The target is a type II toxin-antitoxin system PemK/MazF family toxin.

Target sequence: MVNEVAFCAGDVVEFDFSPSVGHEPLGRRPGLVVSSFDFNAATSMALICPITTRDNGFPLHLELPELDGCHGWVVLEQLRCFDLAARNARIVASLDPTGEFMTNVLSVVRSFF

Starting minibinder sequence: MTREEFRREALEELKSGNPSDARFKKLMQEASDGMSESMQKYLKSGGKDPEAREAYRARGMNMLDLMEIFAEALRKR

Computed backbone of the complex, before any changes:
């Protein structure tokens, strides 16, 4: 069994987002895994939305539900693709990948397109 | 590259065997980079750059197509 080489949709991971552009965060920050486990495991890549502790009222920032020790807003408009293993990512919390929040996240992301 | 051409390239990669990490990752990274560039331009304009908005949409569709195509291939549908 291979542990910690793949991530699930709904995982909150910490890793170094650098290099960053514009006002994107520098250093290790949390992000929400949006792509499925099967996709992540097979490709070694993941689709990530950053999580910020600053609510600026932008409509595409969704507040996380209550999580143990994790608080913030998921920044859906900054969806990016990362190799999490290469960035030494670690899981710090997990949401139910089939739960109401993740379903809403996926619905909003699909509406971008 | 058009959305249809992008989809064909992704499907061709999968038909030639298991997707190579390098090739599939390259397609993902190209879509992701395009999304980032387009969003930056859109936000810098204060939401007043419809070309940037459409470019973001197009690159996001590329990413969604990759996810769909790969998921279908894994499930043997």
């Amino acid at each position: 069994m291979v542990n910690e080489v793949a991530f699930c949709a709904g995982d909150v991971v910490e890793f170094d987002f650098s290099p960053s552009v514009g006002h994107e965060p520098l250093g290790r920050r949390p992000g929400l895994v949006v792509s499925s486990f099967d996709f992540n495991a097979a490709t070694s890549m993941a689709l990530i939305c950053p999580i910020t502790t600053r609510d600026n009222g932008f409509p595409l920032h969704l507040e996380l539900p209550e999580l143990d020790g994790c608080h913030g807003w998921v920044v859906l408009e900054q969806l990016r693709c990362f190799d999490l293993a290469a960035r030494n990512a670690r899981i710090v919390a997990s949401l139910d990948p089939t739960g109401e929040f993740m379903t809403n996240v996926l619905s909003v992301v699909r509406s971008f397109f | 590259m058009t959305r249809e051409e992008f989809r064909r390239e992704a499907l061709e990669e999968l038909k030639s065997g298991n997707p190579s990490d390098a090739r599939f990752k390259k397609l993902m990274q190209e879509a992701s980079d395009g999304m980032s560039e387009s969003m930056q331009k859109y936000l810098k304009s204060g939401g007043k750059d419809p070309e940037a908005r459409e470019a973001y949409r197009a690159r996001g569709m590329n990413m969604l197509d990759l996810m769909e195509i790969f998921a279908e291939a894994l499930r043997k549908r």

Every structure and binding effect described here is a computational prediction, not a measurement.

## Candidate 1

D33A replaces a helix 2 aspartate with no stable target contact, and L74K a helix 3 leucine that grazes target Asp38. The pair is predicted to be strongly deleterious relative to the starting design. No reliable pose emerges, and neither substitution can be singled out.

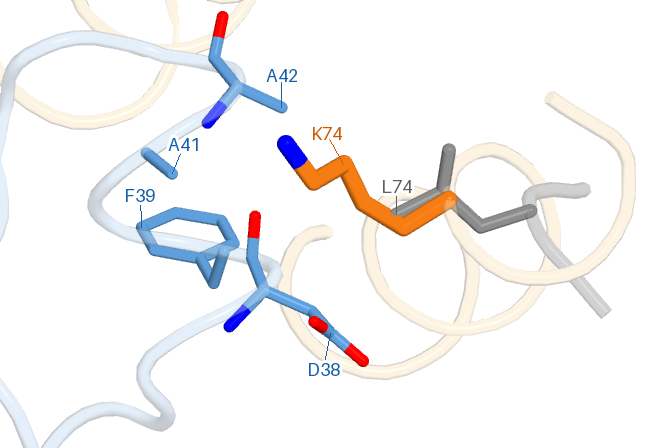
L74K overlaid on the earlier pose, with the old side chain gray, the new one orange, and target Asp38, Phe39, Ala41 and Ala42 blue. Throughout, dashed lines are the polar contacts of just the one model drawn; the text goes by what most predictions agree on, which may be fewer bonds.

## Candidate 2

S20K changes a loop serine that makes no lasting contact with the target. It is expected to help, and this design becomes the current lead. Lys20 hydrogen-bonds to the backbone of target Ala41 and lies against Ala42 and Thr43, so its length probably lets the loop reach this target helix.

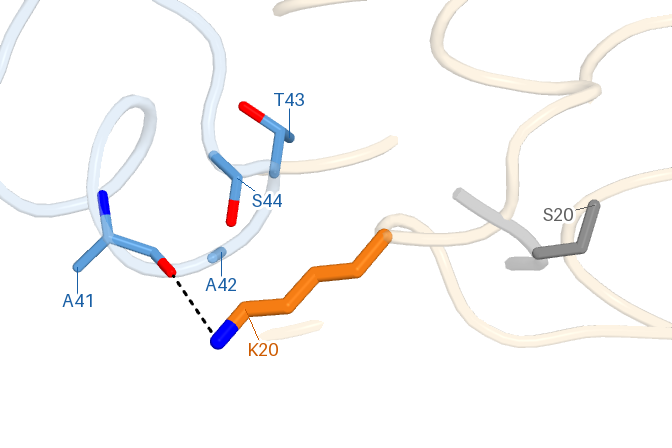
S20K near target Ala41, Ala42, Thr43 and Ser44, with the old binder overlaid on the new pose.

## Candidate 3

In helix 3, R53Y replaces an arginine hydrogen-bonded to the backbone of target Phe112, and F70M a ring resting on target Thr43. The pair is predicted to be neutral and is not kept. Tyr53 contacts target Phe112, while Met70 touches target Phe39 and Thr43. Added packing may offset the lost hydrogen bond.

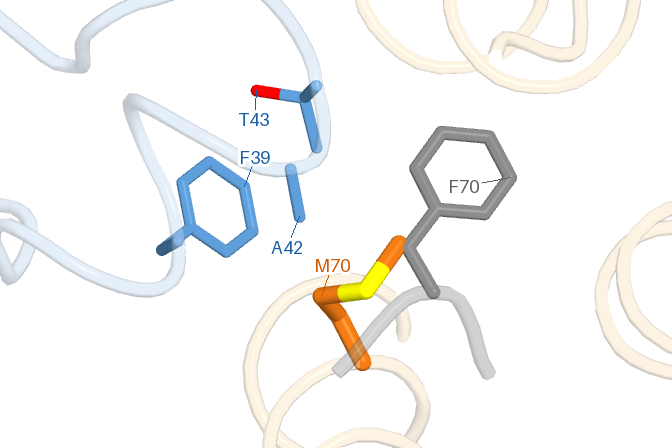
F70M beside target Phe39, Ala42 and Thr43.

## Candidate 4

L64Q puts an amide where a helix 3 leucine meets target Phe113. The predicted effect is negative. Gln64 still touches the ring, but the pose shifts and binder Arg53 loses its hydrogen bond. A polar group likely suits this aromatic surface less well.

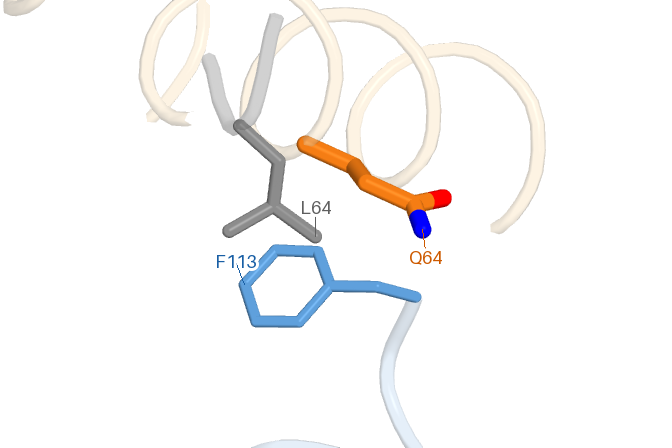
L64Q beside target Phe113.

## Candidate 5

S32W replaces a helix 2 serine that sits against target Cys81 and hydrogen-bonds to its backbone, while L64N replaces the leucine on target Phe113. Together they are predicted to destabilize the complex severely, leaving no dependable pose. Tryptophan may crowd the target strand and asparagine may be too polar, though their effects cannot be separated.

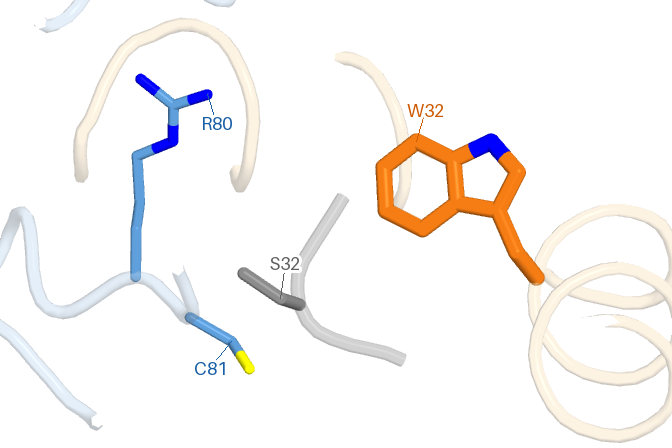
S32W overlaid on the earlier pose, near target Arg80 and Cys81.

## Candidate 6

K20Y exchanges the loop lysine that engages target Ala41, Ala42 and Thr43. This is expected to hurt. Tyr20 finds no steady partner, suggesting that size alone cannot replace lysine's flexible chain and terminal hydrogen-bond donor.

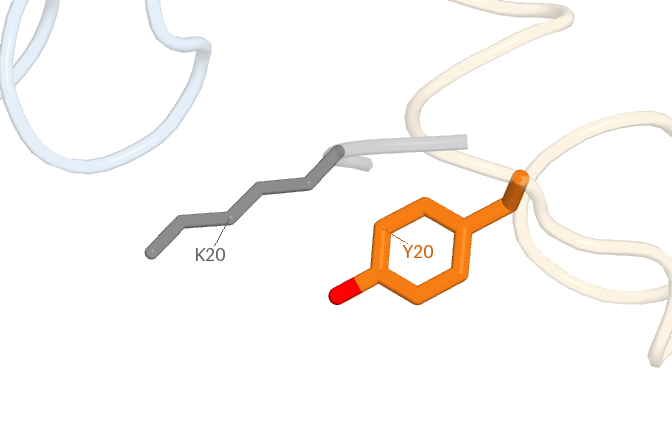
K20Y with the old binder overlaid on the new pose and no target residue close enough to draw.

## Candidate 7

M61G and L74D alter helix 3, where Met61 brushes target Phe113 and Leu74 rests on target Ala42. The combination is predicted to be deleterious. Gly61 remains marginal, while Asp74 sits against target Asp38. Repulsion between these acids is a plausible cause, and glycine may also loosen the helix.

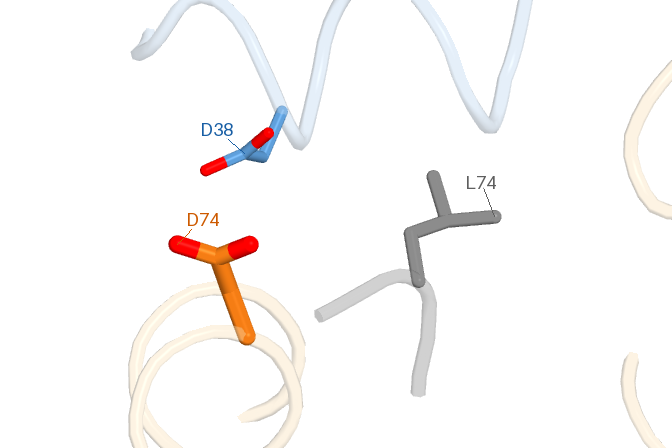
L74D near target Asp38, with the old binder overlaid on the new pose.

## Candidate 8

R53V removes the arginine that bonds to the backbone of target Phe112. Its predicted effect is negative. Val53, apparently too short, makes no persistent target contact. Binder Arg57 takes over the hydrogen bond but gives up its own packing against target Phe113.

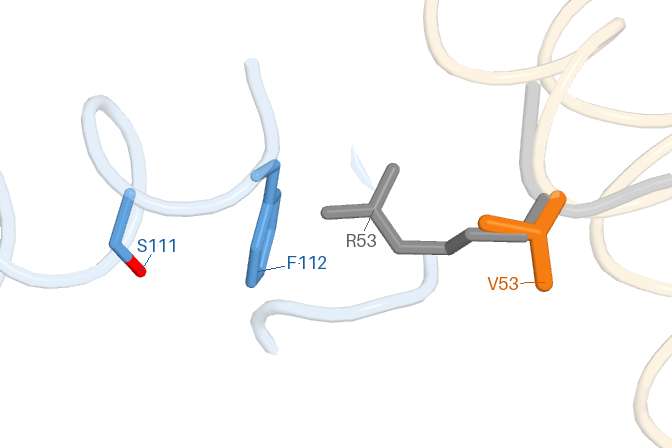
R53V near target Ser111 and Phe112.

## Candidate 9

S32P replaces the serine bonded to target Cys81, and M61I the methionine at the edge of target Phe113. They are expected to hurt badly, and the binder cannot be placed with confidence. Proline is the likelier cause, since it lacks the hydroxyl and disrupts helices, but it is not tested alone.

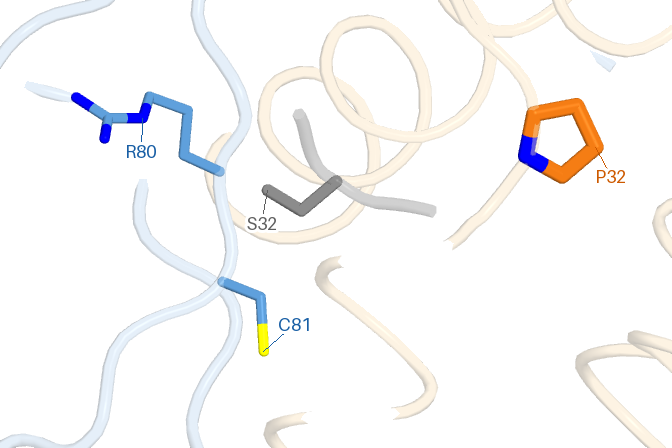
S32P overlaid on the earlier pose, near target Arg80 and Cys81.

## Candidate 10

Q29V changes a helix 2 glutamine that skims target Met45 and Cys81, and G47M a loop glycine with no regular contact. No net effect is predicted, so the current lead stands. Val29 stays peripheral and Met47 only grazes target Pro59. Elsewhere, a new salt bridge from binder Asp33 to target Arg80 may balance the loss of binder Arg53's hydrogen bond.

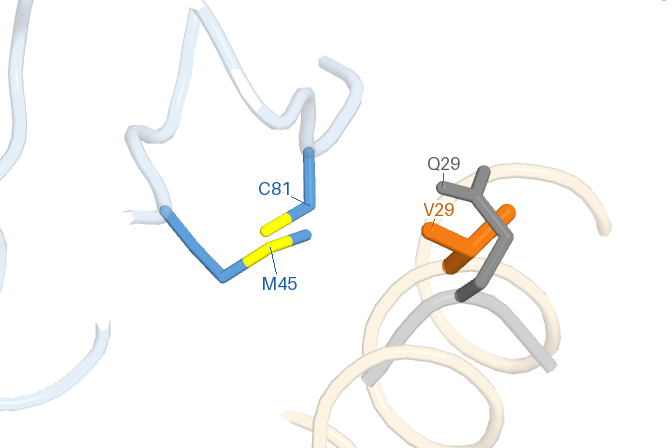
Q29V beside target Met45 and Cys81.

## Candidate 11

M39L alters a helix 2 methionine lying against target Glu77, and Y56F a helix 3 tyrosine against target Phe112. The pair is predicted to destabilize the complex. Both contacts persist and Leu39 also reaches Phe112, but binder Arg53 and Arg57 lose their hold on the target's last two residues, which may outweigh the gain.

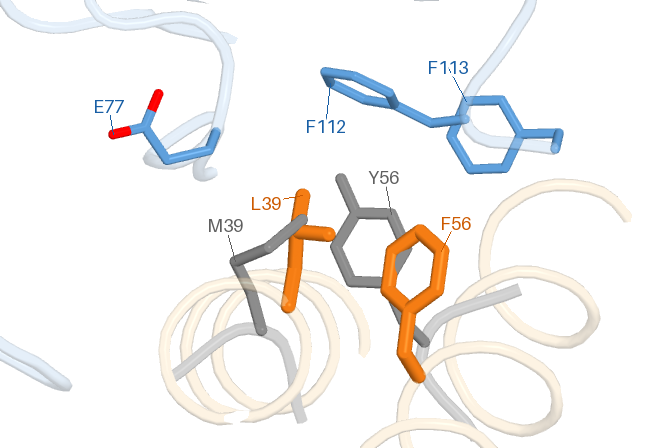
M39L and Y56F with target Glu77, Phe112 and Phe113.

## Candidate 12

K25T shortens a helix 2 lysine that touches target Met45 and forms a salt bridge with Asp83. The substitution is predicted to be deleterious. Thr25 keeps only the Met45 contact, so the likely cost is a polar interaction lost without replacement.

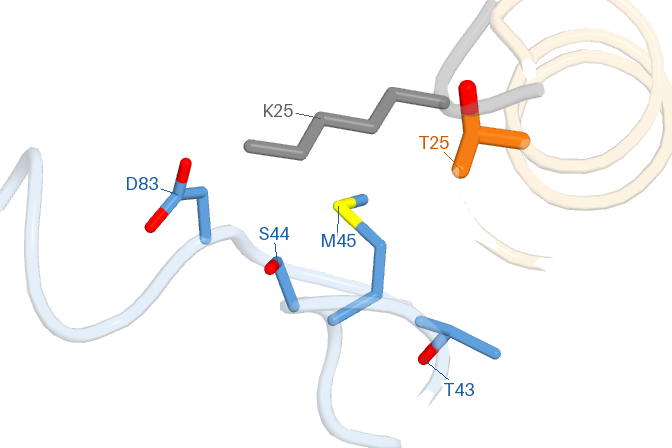
K25T with target Thr43, Ser44, Met45 and Asp83.

## Candidate 13

M28L replaces a helix 2 methionine on target Phe39 and Cys81, and F70L the helix 3 ring on target Thr43. The predicted effect is positive, and both enter the current lead. Leu28 contacts target Phe39, Thr43 and Met45, while Leu70 meets target Phe39 and Ala42. Two leucines may fit this largely nonpolar patch more snugly, though the credit belongs to the pair.

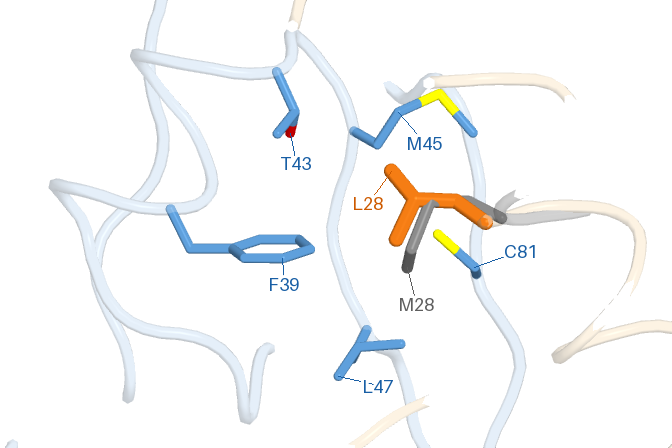
M28L among target Phe39, Thr43, Met45, Leu47 and Cys81.

## Candidate 14

Q40H changes a helix 2 glutamine that leans on target Val21. It is predicted to be neutral and is not retained. His40 instead touches target Gly22 and His23, apparently an even trade along one loop.

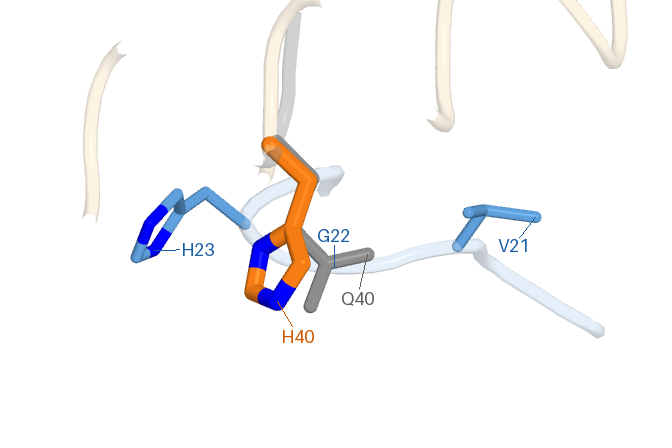
Q40H beside target Val21, Gly22 and His23.

## Candidate 15

M39L returns with L64K, replacing residues that contact target Glu77 and Phe113, respectively. This pairing is expected to hurt. Leu39 adds target Phe112, and Lys64 remains against Phe113. A charge on that hydrophobic surface is probably unfavorable, although M39L may contribute too.

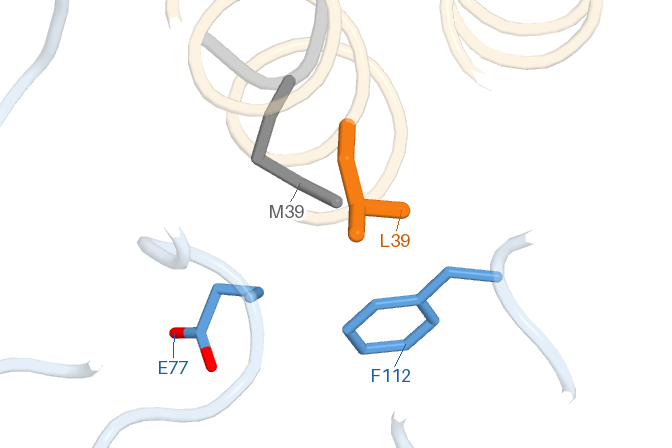
M39L with target Glu77 and Phe112.

## Candidate 16

Q29V, now alone, replaces the glutamine bordering target Met45 and Cys81. It is predicted to be beneficial and joins the current lead. Val29 still hardly reaches either residue, so its own contacts do not explain the gain. The effect may be indirect, as binder Lys20, Leu28 and Ser32 pick up target Ser44, Cys81 and Arg80, respectively.

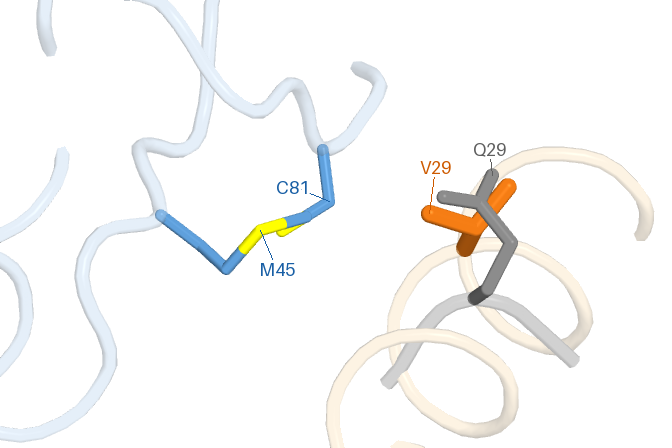
Q29V near target Met45 and Cys81.

## Candidate 17

K25Q replaces the lysine that touches target Ser44 and Met45 and pairs with Asp83. Y56F replaces the tyrosine that rests on target Phe112 and now also hydrogen-bonds to its backbone. Together they are predicted to stabilize the complex, and both are carried forward. Phe56 retains only the packing, while Gln25 keeps target Met45 and bonds to the backbone of Thr43. That bond may compensate for the salt bridge as threonine could not, but neither substitution is isolated.

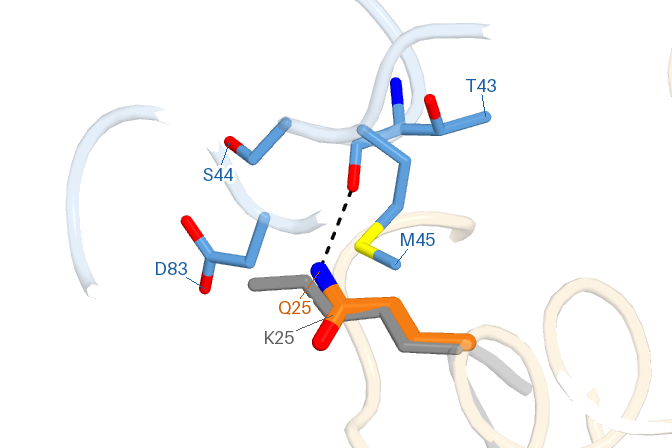
K25Q with target Thr43, Ser44, Met45 and Asp83.

## Candidate 18

L74K on its own replaces the leucine covering target Ala42. The predicted effect is strongly negative. Lys74 forms a salt bridge with target Asp38 but leaves Ala42, suggesting that an ion pair is a poor exchange for nonpolar packing here.

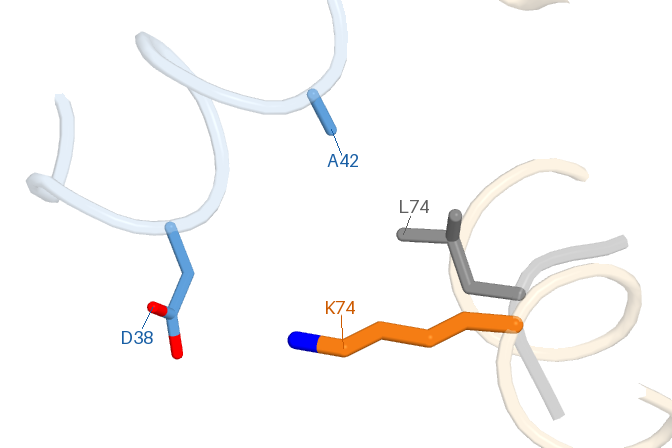
L74K beside target Asp38 and Ala42.

## Candidate 19

M67L changes a helix 3 methionine on target Phe39, and L74K again removes the leucine on target Ala42. The pair is predicted to be deleterious. Leu67 keeps its partner and Lys74 pairs with target Asp38, while binder Leu64 loses target Phe113. Lost hydrophobic contact again seems the likely cost.

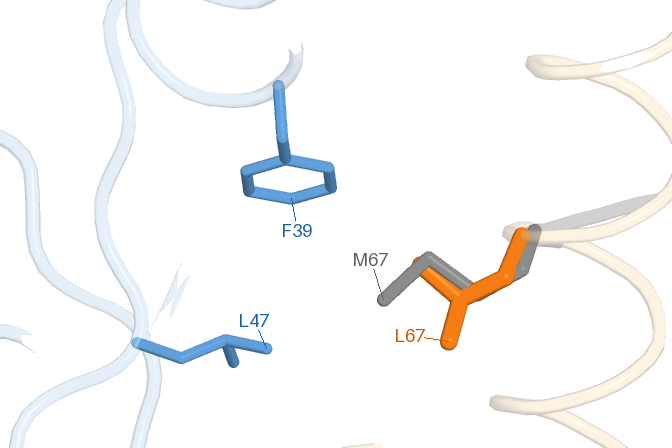
M67L beside target Phe39 and Leu47.

## Final design

Candidate 17 is the best overall, carrying S20K, K25Q, M28L, Q29V, Y56F and F70L. Their combined predicted effect is strongly positive relative to the start, and the interface is modelled with confidence.

Final sequence: MTREEFRREALEELKSGNPKDARFQKLLVEASDGMSESMQKYLKSGGKDPEAREAFRARGMNMLDLMEILAEALRKR

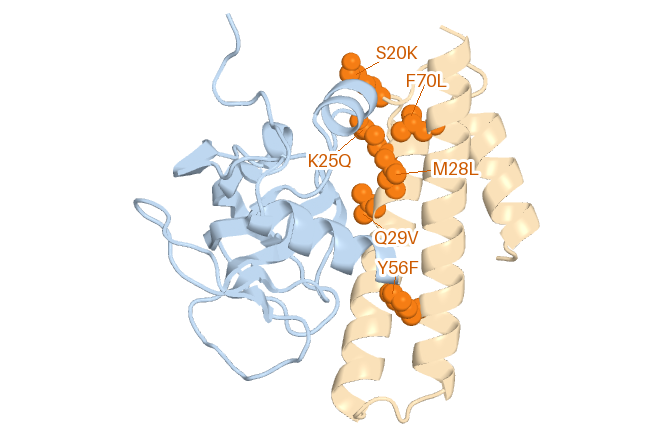
The final complex, with the target pale blue, the binder pale orange and side chains that differ from the start as orange spheres.

## What the target wants

The predictions favor nonpolar side chains on two patches. Binder Leu28, Met67, Leu70 and Leu74 cover the area around target Phe39 and Ala42, while binder Met35, Met39, Phe56, Met63 and Leu64 cover target Phe112 and Phe113.

They also favor hydrogen bonds to the target's backbone: a long, flexible donor at binder position 20 for Ala41, a glutamine at 25 for Thr43, and a small serine at 32 for Cys81. Binder Asp33, Ser36 and Gln40 add polar links to target Arg80, Glu24 and Gln78. Valine is favored at 29 despite little direct contact.

The predictions argue against either charge at binder position 74, polar or charged residues at 64, tyrosine at 20, threonine at 25 and valine at 53. Tryptophan or proline at 32 and leucine at 39 also look unfavorable, although that evidence comes only from paired substitutions.